The target was sulfhydryl oxidase from Protostomia, possibly a single domain of the protein.

Target sequence: MFVGTIGITGCPLDKLSLGRATWSLLHTMAAYYPEKPTAQQQKEMAGFIKGLSTFYPCLPCAIDFRKNLVLNPPELGSRHELSGWLCLQHNLVNKKCHKPLFDCSRVLERWRYGWADGSCDLPGMD

Starting nanobody, numbered sequentially along the chain: DVQLVESGGGLVQAGGSLRVSCAASGRTFDVSIMGWFRQAPGKEREFVAAIVVELGTAYYADSVKGRFTISRDSAKNTVYLQMNSLKPEDTAVYYCAARADTLSYSRGRPGKYAYWGQGTQVTVSS

A model of the two together, with the target as the first chain:
């Protein structure tokens, strides 16, 4: 069962909020992907990524993502490869938006383990 | 499951150094973080240091930062805690602990660690 609460009332996500949620899910899934995935696990991840590219409700976003998938197929052979690949895809978007590029060598700190300086260790957090 | 065995504890004078070790055996491929906790008589078990197995990054409690170093020998499945500039306040039973993957920021919370060693006594005399 997915944990998390949504209040009694709420509004539809806009483009920015959906994008942030989608990137957060994808990066987290990549950070917990097996280091030695089976052929079936690789096939399932490929199917998930293709499905996302088909049904993502921002049409220009989905078209761009599908184009990038053709030019740069997902690297499904390990956790490191998938996490790095996804980071590079995210940076294509960052570049188009004139945002700073993320250092892809730190992707597992960002999405799984927390920063080495301990800034993610919040008091009372469980 | 995972078994953890600490060694290297003992008696040392204030200002001295001591190195404790933790050898891990069993199903260690599931272990993502290994760490050290300590408990003095009448006090709660407190976080000392942790190392992320995959990244080699280390995290320290403020009270030991700059004095203690955690490291890992992946070939031996062994984690070390080098304790320098020891103080009487460092006197405690030191426990090795290990945790599997969880979606959690709380690296310093003992309740997040599934596997524990028997402990090794470190006594720092003035």
């Amino acid at each position: 069962m997915f944990v998390g609460t949504i209040g009694i009332t709420g509004c539809p996500l806009d483009k920015l909020s959906l994008g942030r949620a989608t990137w957060s899910l994808l990066h987290t899934m990549a950070a917990y992907y097996p280091e030695k995935p089976t052929a079936q696990q690789q096939k399932e991840m490929a199917g998930f990524i293709k499905g996302l590219s088909t049904f993502y409700p921002c049409l220009p976003c989905a078209i761009d993502f599908r184009k990038n998938l053709v030019l740069n197929p997902p690297e499904l052979g390990s956790r490191h490869e998938l996490s790095g690949w996804l980071c590079l895809q995210h940076n294509l978007v960052n570049k188009k938006c004139h945002k700073p590029l993320f250092d892809c060598s730190r992707v597992l700190e960002r999405w799984r383990y927390g920063w080495a300086d301990g800034s993610c260790d919040l008091p009372g957090m469980d | 499951d995972v078994q953890l065995v600490e060694s290297g504890g003992g008696l040392v004078q204030a200002g001295g150094s001591l190195r404790v070790s933790c050898a891990a055996s069993g199903r260690t491929f599931d272990v993502s973080i290994m760490g050290w906790f300590r408990q003095a008589p009448g006090k709660e078990r407190e976080f000392v240091a942790a190392i992320v197995v995959e990244l080699g990054t280390a995290y320290y409690a403020d009270s030991v930062k700059g004095r203690f170093t955690i490291s890992r020998d992946s070939a031996k499945n062994t984690v070390y805690l080098q304790m320098n500039s020891l103080k009487p306040e460092d006197t405690a039973v030191y426990y090795c602990a290990a945790r599997a993957d969880t979606l959690s920021y709380s690296r310093g919370r003992p309740g997040k660690y599934a596997y524990w060693g028997q402990g090794t006594q470190v006594t720092v005399s003035s």

All structures and changes in binding described here were predicted by computation, and none was observed experimentally.

The L55I mutation in CDR2 likely made a looser binder than the starting design, according to the prediction. The binder's Leu55 lay against Leu108 and Tyr113 in a target helix, and isoleucine touched the same residues, so the contacts did not explain the loss. Branching closer to the backbone may have suited this hydrophobic surface less well. The starting design remained the incumbent.

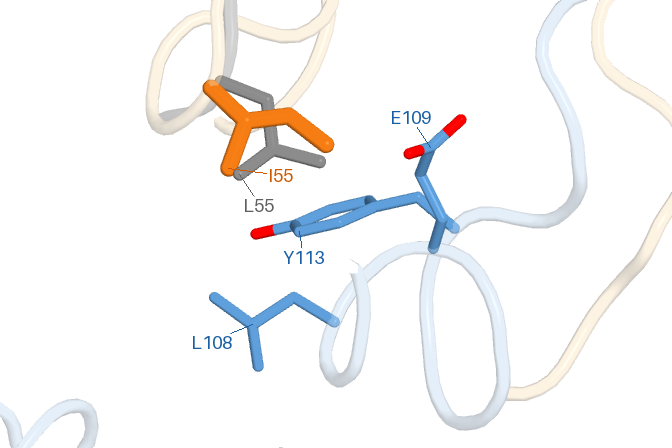
L55I near target Leu108, Glu109 and Tyr113, with the old side chain in gray, the new one in orange and target residues in blue. Each close-up shows one of several predicted models, with close polar atoms joined by dashes; a bond that most other predictions lack is treated as absent in the text.

With R107K in CDR3, the incumbent was outperformed in predicted binding. Like the arginine, Lys107 formed a hydrogen bond to the target's Tyr113 backbone and a salt bridge with its Asp121, but it also packed against Asp121. Nearby, binder Ser104 and the Tyr105 backbone gained hydrogen bonds to target Asp126, and Tyr105 reached target Tyr113, while binder Arg109 lost its salt bridge with Asp126. The smaller charged group may have let the loop settle more closely. This mutant became the incumbent.

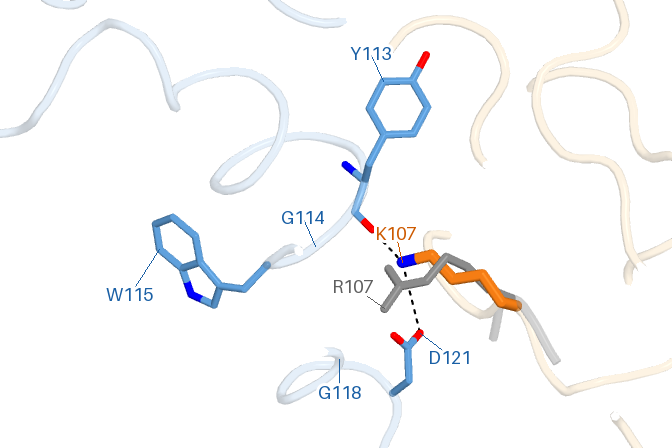
R107K with target Tyr113, Gly114, Trp115, Gly118 and Asp121.

When L103I was introduced into CDR3, the predicted affinity held steady. Leucine and isoleucine both rested against the target's Tyr32, suggesting that this aromatic ring accepted either shape of aliphatic side chain. The incumbent was kept.

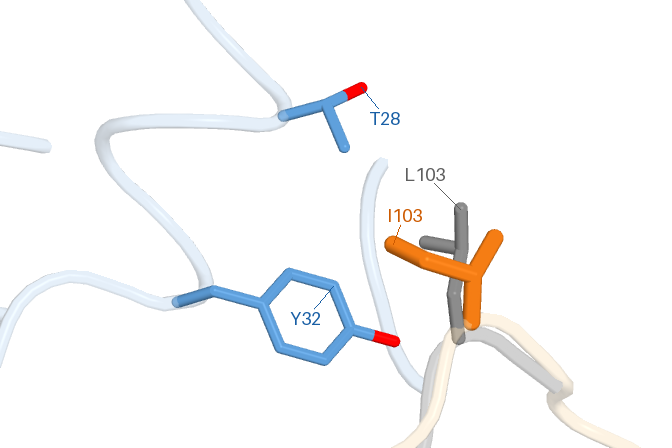
L103I beside target Thr28 and Tyr32.

The L103M mutant brought neither gain nor loss in modelled binding. The longer methionine kept the contact with target Tyr32 and extended to Thr28 as well. Binder Tyr59 gained packing on target Trp115, but the backbone of binder Thr102 lost its hydrogen bond to Tyr32. Position 103 thus appeared tolerant of similar hydrophobic residues, and leucine stayed.

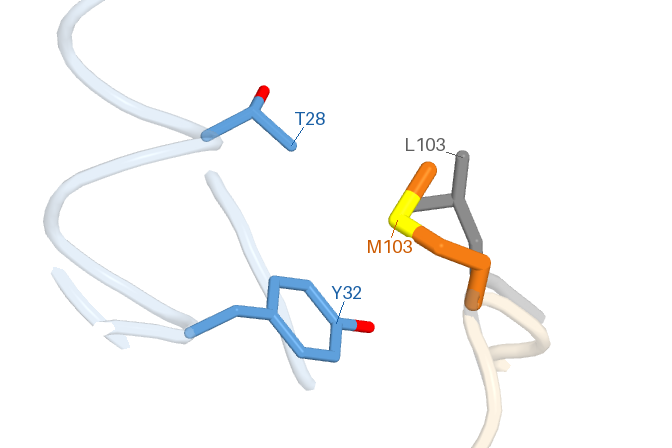
L103M beside target Thr28 and Tyr32.

S104G, also in CDR3, was predicted to make a tighter binder than the incumbent. Removing the serine hydroxyl cost a hydrogen bond to target Asp126, but the Gly104 backbone bonded to target Tyr32, taking over from binder Thr102. In CDR2, Thr57 came to rest on target Ala116. Glycine can adopt backbone angles that are difficult for other residues, which may have improved the fit of the loop. The new incumbent carried R107K/S104G.

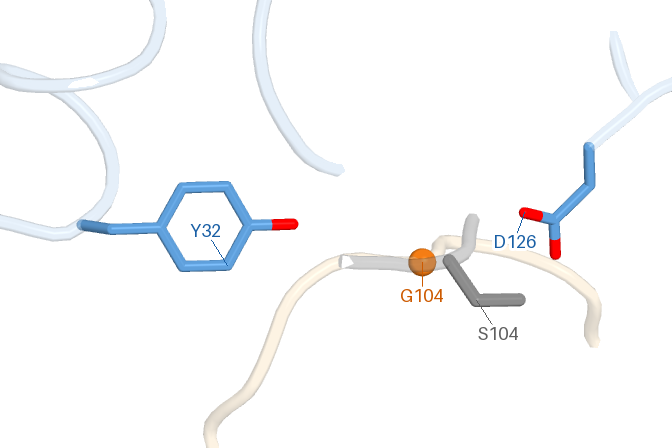
S104G with target Tyr32 and Asp126.

With R109L in CDR3, the incumbent was matched as a predicted binder of the target. Arg109, which by then formed a hydrogen bond to the backbone of target Met125, gave way to a leucine lying on target Gly124. Binder Lys112 also gained contact with target Asp126. The positive charge at position 109 seemed dispensable, but its removal offered no advantage and was not adopted.

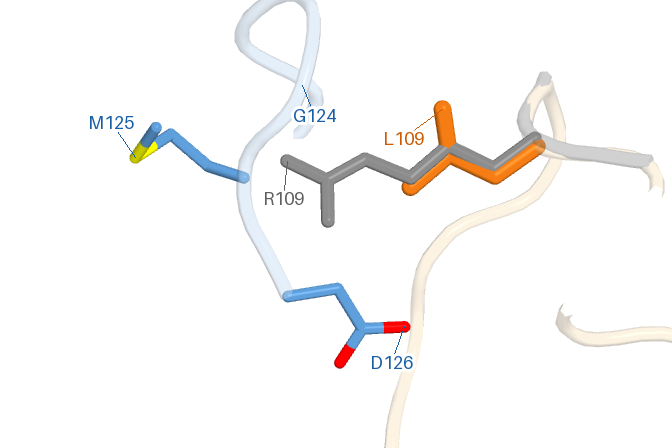
R109L near target Gly124, Met125 and Asp126.

On introduction of E54D into CDR2, the computed affinity fell. Glu54 formed a salt bridge with target Arg79 and both packed against and hydrogen-bonded to target His80 and Tyr113, although it lay close to the like charge of target Glu35. The shorter aspartate escaped that proximity and kept most contacts, but lost the hydrogen bond to His80. New links from binder Asp101 to Arg79 and from binder Lys112 to the target's Asp126 backbone did not compensate. The reach of glutamate apparently mattered, and it was retained.

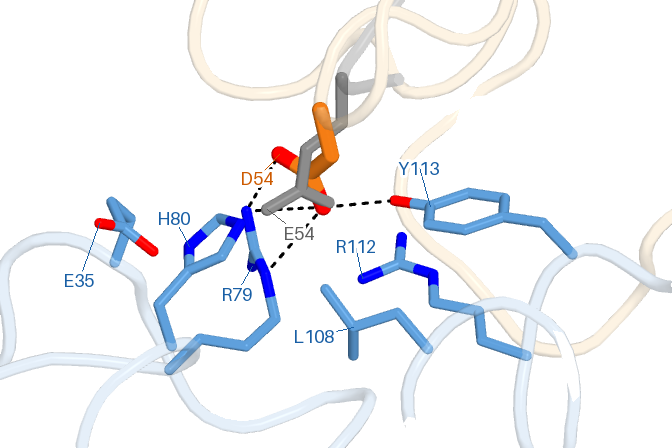
E54D among target Glu35, Arg79, His80 and Tyr113.

The K107F mutant was predicted to bind the target far worse and was dropped. Phenylalanine could neither pair with the charge of target Asp121 nor donate a side-chain hydrogen bond to the target's Tyr113 backbone, and only a bond from its own backbone to Asp121 was present. Although binder Asp101 gained packing on target Tyr32, Gly104 lost its bond to that residue, and binder Tyr59 lost contacts with target Trp115 and Gly118. Lys107 therefore seemed to anchor more than its immediate surroundings.

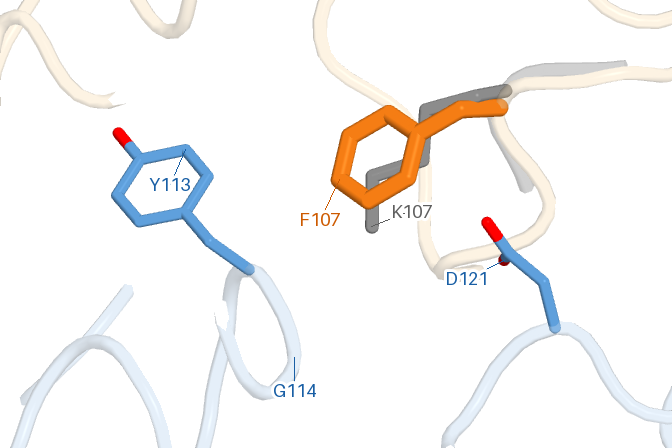
K107F with target Tyr113, Gly114 and Asp121.

Y105V in CDR3 likely loosened binding relative to the incumbent, as judged by the model. The binder's Tyr105 spanned target Tyr113, Cys120 and Asp126, with a hydrogen bond to the Cys120 backbone and another from its own backbone to Asp126. Valine kept the latter bond and still touched Tyr113 and Cys120, but lost the Cys120 bond and the packing on Asp126. Binder Lys112 moved against Asp126, while Gly104 lost its bond to target Tyr32. A small hydrophobic residue seemed insufficient here, and tyrosine was kept.

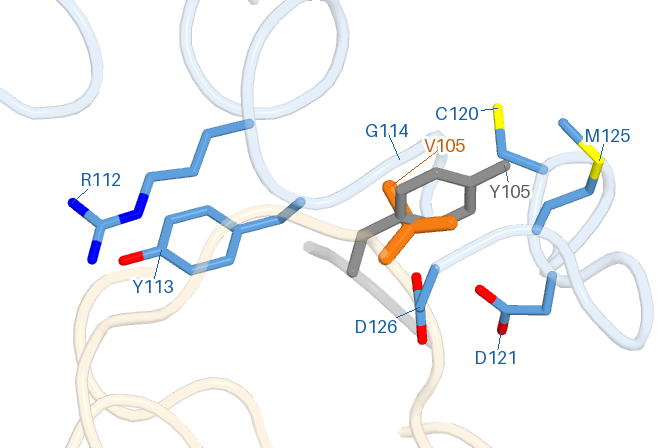
Y105V among target Tyr113, Cys120, Met125 and Asp126.

L55R left the incumbent the better predicted binder by a wide margin. The mutant yielded no reliable bound arrangement, so contacts could not be assigned to the arginine. Placing a long, charged side chain where leucine had met target Leu108 and Tyr113 was plausibly unfavorable. Together with L55I, the result suggested that both hydrophobicity and shape counted at this position.

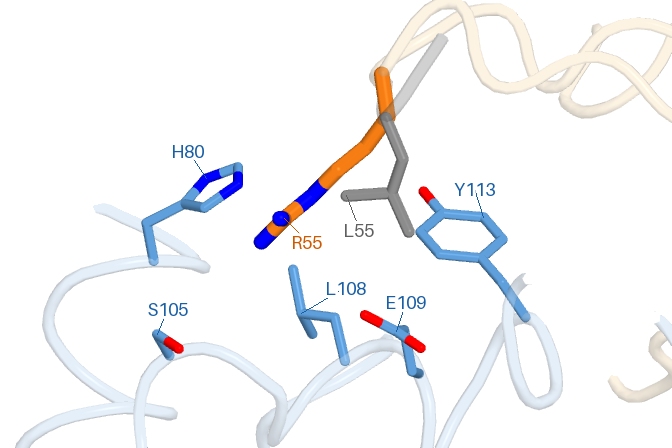
L55R near target His80, Leu108, Glu109 and Tyr113.

With Y105S in place, the modelled affinity declined, and the incumbent stood. Serine retained contact with target Tyr113 and the backbone hydrogen bond to target Asp126. It no longer packed against Asp126 and lost both interactions with target Cys120. Its hydroxyl, held close to the backbone, presumably could not stand in for one carried at the end of an aromatic ring.

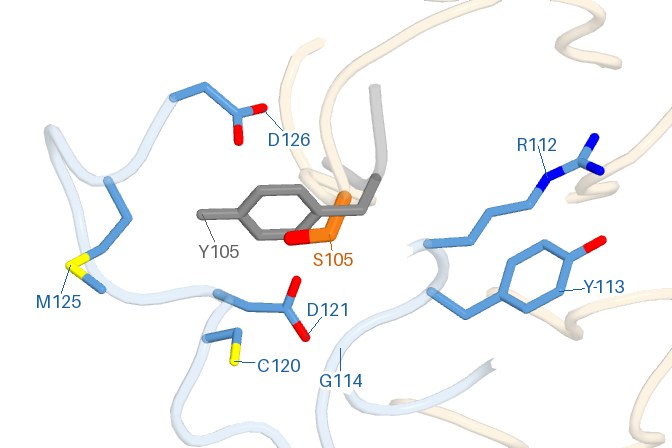
Y105S among target Tyr113, Cys120, Met125 and Asp126.

The K107N mutant bound far worse in the prediction and was discarded. Like phenylalanine, asparagine offered only a backbone hydrogen bond to target Asp121, without the salt bridge or the bond to target Tyr113. Binder Tyr59 exchanged its bond to the target's Trp115 backbone for one to the Tyr113 backbone. Binder Asp101 and Gly104 also lost their links to target Arg112 and Tyr32, respectively. Since a polar residue fared as poorly as an aromatic one, the site appeared to need a long, positively charged side chain.

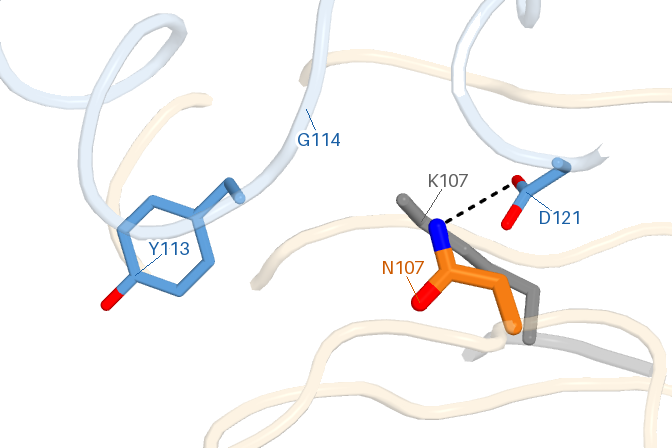
K107N with target Tyr113, Gly114 and Asp121.

Y105Q was expected to make a looser binder than the incumbent and was not retained. Glutamine reproduced much of the tyrosine's role, packing on target Tyr113 and Cys120 and preserving the hydrogen bonds to Cys120 and Asp126. Only the packing against target Asp126 disappeared, as it had with valine and serine. Hydrogen bonding alone thus seemed inadequate, and the broad surface of the ring was probably what set tyrosine apart.

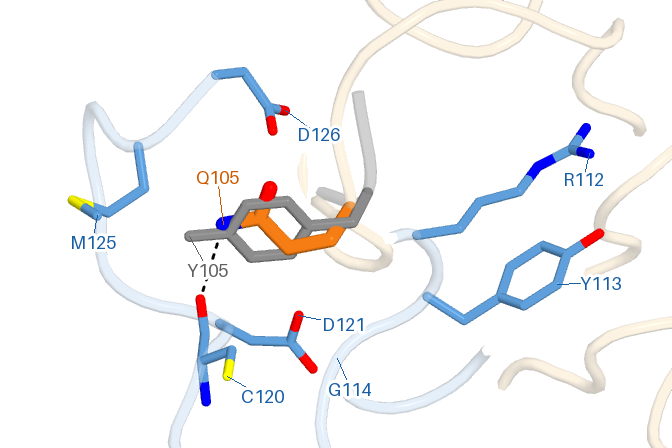
Y105Q among target Tyr113, Cys120, Met125 and Asp126.

Against S106M in CDR3, the incumbent remained the better binder in the model. Ser106 sat against target Asp126 and bonded to it through the backbone, whereas methionine gave up both interactions and lay on target Asp121 and Met125. Binder Ile33 gained contact with target Tyr113, but Glu54 lost its packing on target His80 and Gly104 its bond to target Tyr32. The larger side chain may have shifted the loop out of its favored position.

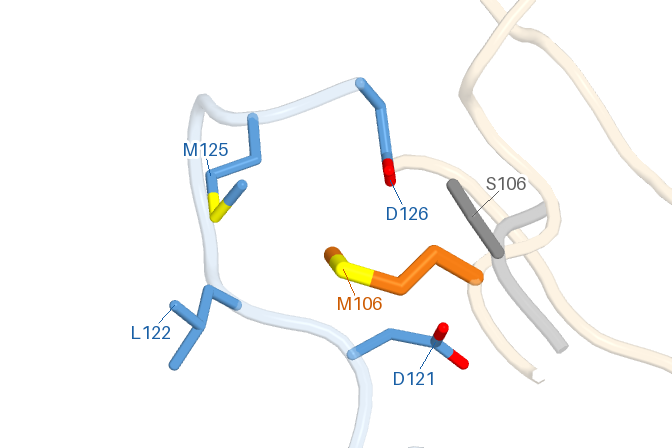
S106M near target Asp121, Leu122, Met125 and Asp126.

Once G104A was introduced, the predicted affinity dropped. Alanine only grazed target Tyr32 and Asp126, and the backbone hydrogen bond to Tyr32 passed from position 104 back to binder Thr102. Binder Tyr105 also lost its bond to the target's Cys120 backbone. Even a methyl group appeared to disturb this part of the loop, so glycine stayed.

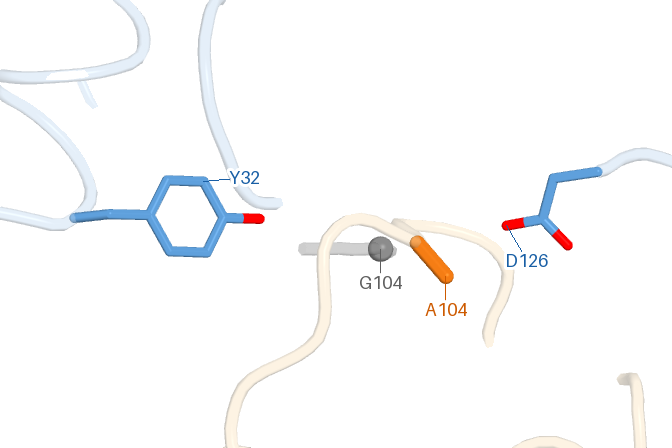
G104A with target Tyr32 and Asp126.

The G104R mutant was set aside as a weaker predicted binder. Despite its positive charge, arginine formed no salt bridge with target Asp126 and made only marginal contact with it or with target Tyr32. The backbone bond to Tyr32 was lost, as were the bonds from binder Tyr59 and Tyr105 to the backbones of target Trp115 and Cys120. Serine, alanine and arginine had all fared worse than glycine, consistent with a preference for no side chain here.

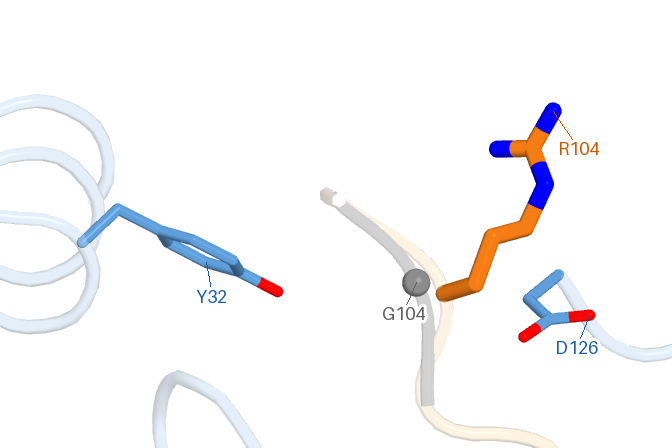
G104R with target Tyr32 and Asp126.

D101S in CDR3 likely tightened binding relative to the incumbent, according to the computation. Asp101 had formed a salt bridge with target Arg112, which serine scarcely touched, while binder Ser106 gained a hydrogen bond to target Asp126. The contacts explained the improvement only in part. The salt bridge may not have repaid the cost of stripping water from the aspartate, or its removal may have let the loop relax. The mutation was carried forward, giving an incumbent with R107K/S104G/D101S.

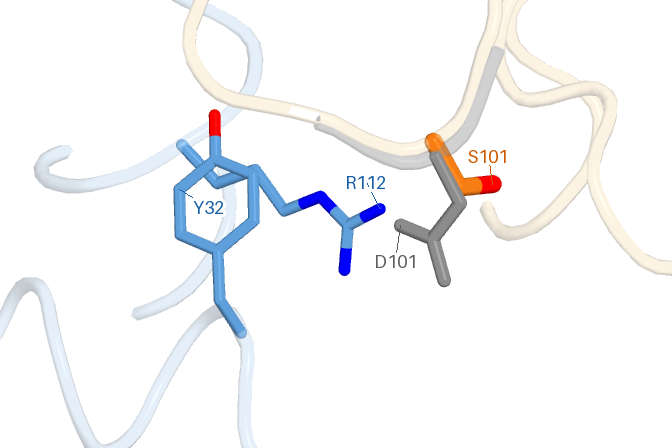
D101S near target Tyr32 and Arg112.

With T57S in CDR2, the incumbent was equalled in predicted binding. In this background both threonine and serine merely brushed target Ala116, so the threonine methyl group apparently contributed little. Threonine was kept.

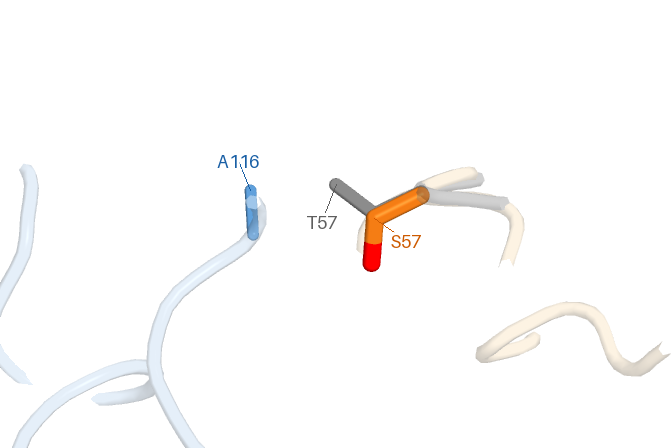
T57S beside target Ala116.

The best design overall was R107K/S104G/D101S. It was predicted to bind far better than the starting nanobody, and its interface was modelled with confidence.

Final sequence: DVQLVESGGGLVQAGGSLRVSCAASGRTFDVSIMGWFRQAPGKEREFVAAIVVELGTAYYADSVKGRFTISRDSAKNTVYLQMNSLKPEDTAVYYCAARASTLGYSKGRPGKYAYWGQGTQVTVSS

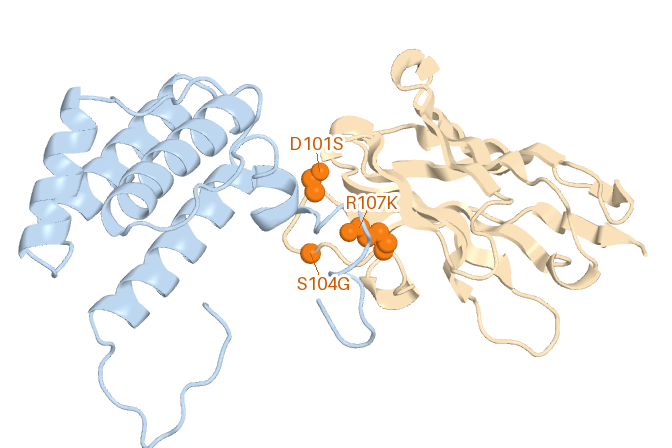
The final complex, with the target in pale blue, the binder in pale orange and side chains that differ from the starting design as orange spheres.

Taken together, the predictions favored a binder that gripped the target's Tyr113 with both CDR2 and CDR3 and followed the adjoining loop to Asp126. In CDR2, they favored leucine at position 55 against target Leu108 and Tyr113, and glutamate at position 54, long enough to engage target Arg79, His80 and Tyr113. Binder Val52 on Tyr113 and binder Tyr59 along target Gly114 to Gly118 completed this side, although neither was varied.

In CDR3, the predictions favored a long cation at position 107, lysine ahead of arginine, to link target Asp121 with the Tyr113 backbone. They also favored the broad ring of tyrosine at 105, glycine at 104 for a backbone bond to target Tyr32, a small polar serine at 106 against target Asp126, and neutral serine over aspartate at 101. Binder Arg99, Arg109 and Lys112 also met Asp126 in the final model, while positions 57, 103 and 109 tolerated the replacements tried without benefit.

The changes most strongly disfavored in the predictions were loss of the positive charge at binder position 107 and arginine at 55. Isoleucine at 55, a shorter acid at 54, a side chain at 104, a smaller nonaromatic residue at 105 and methionine at 106 were also best avoided.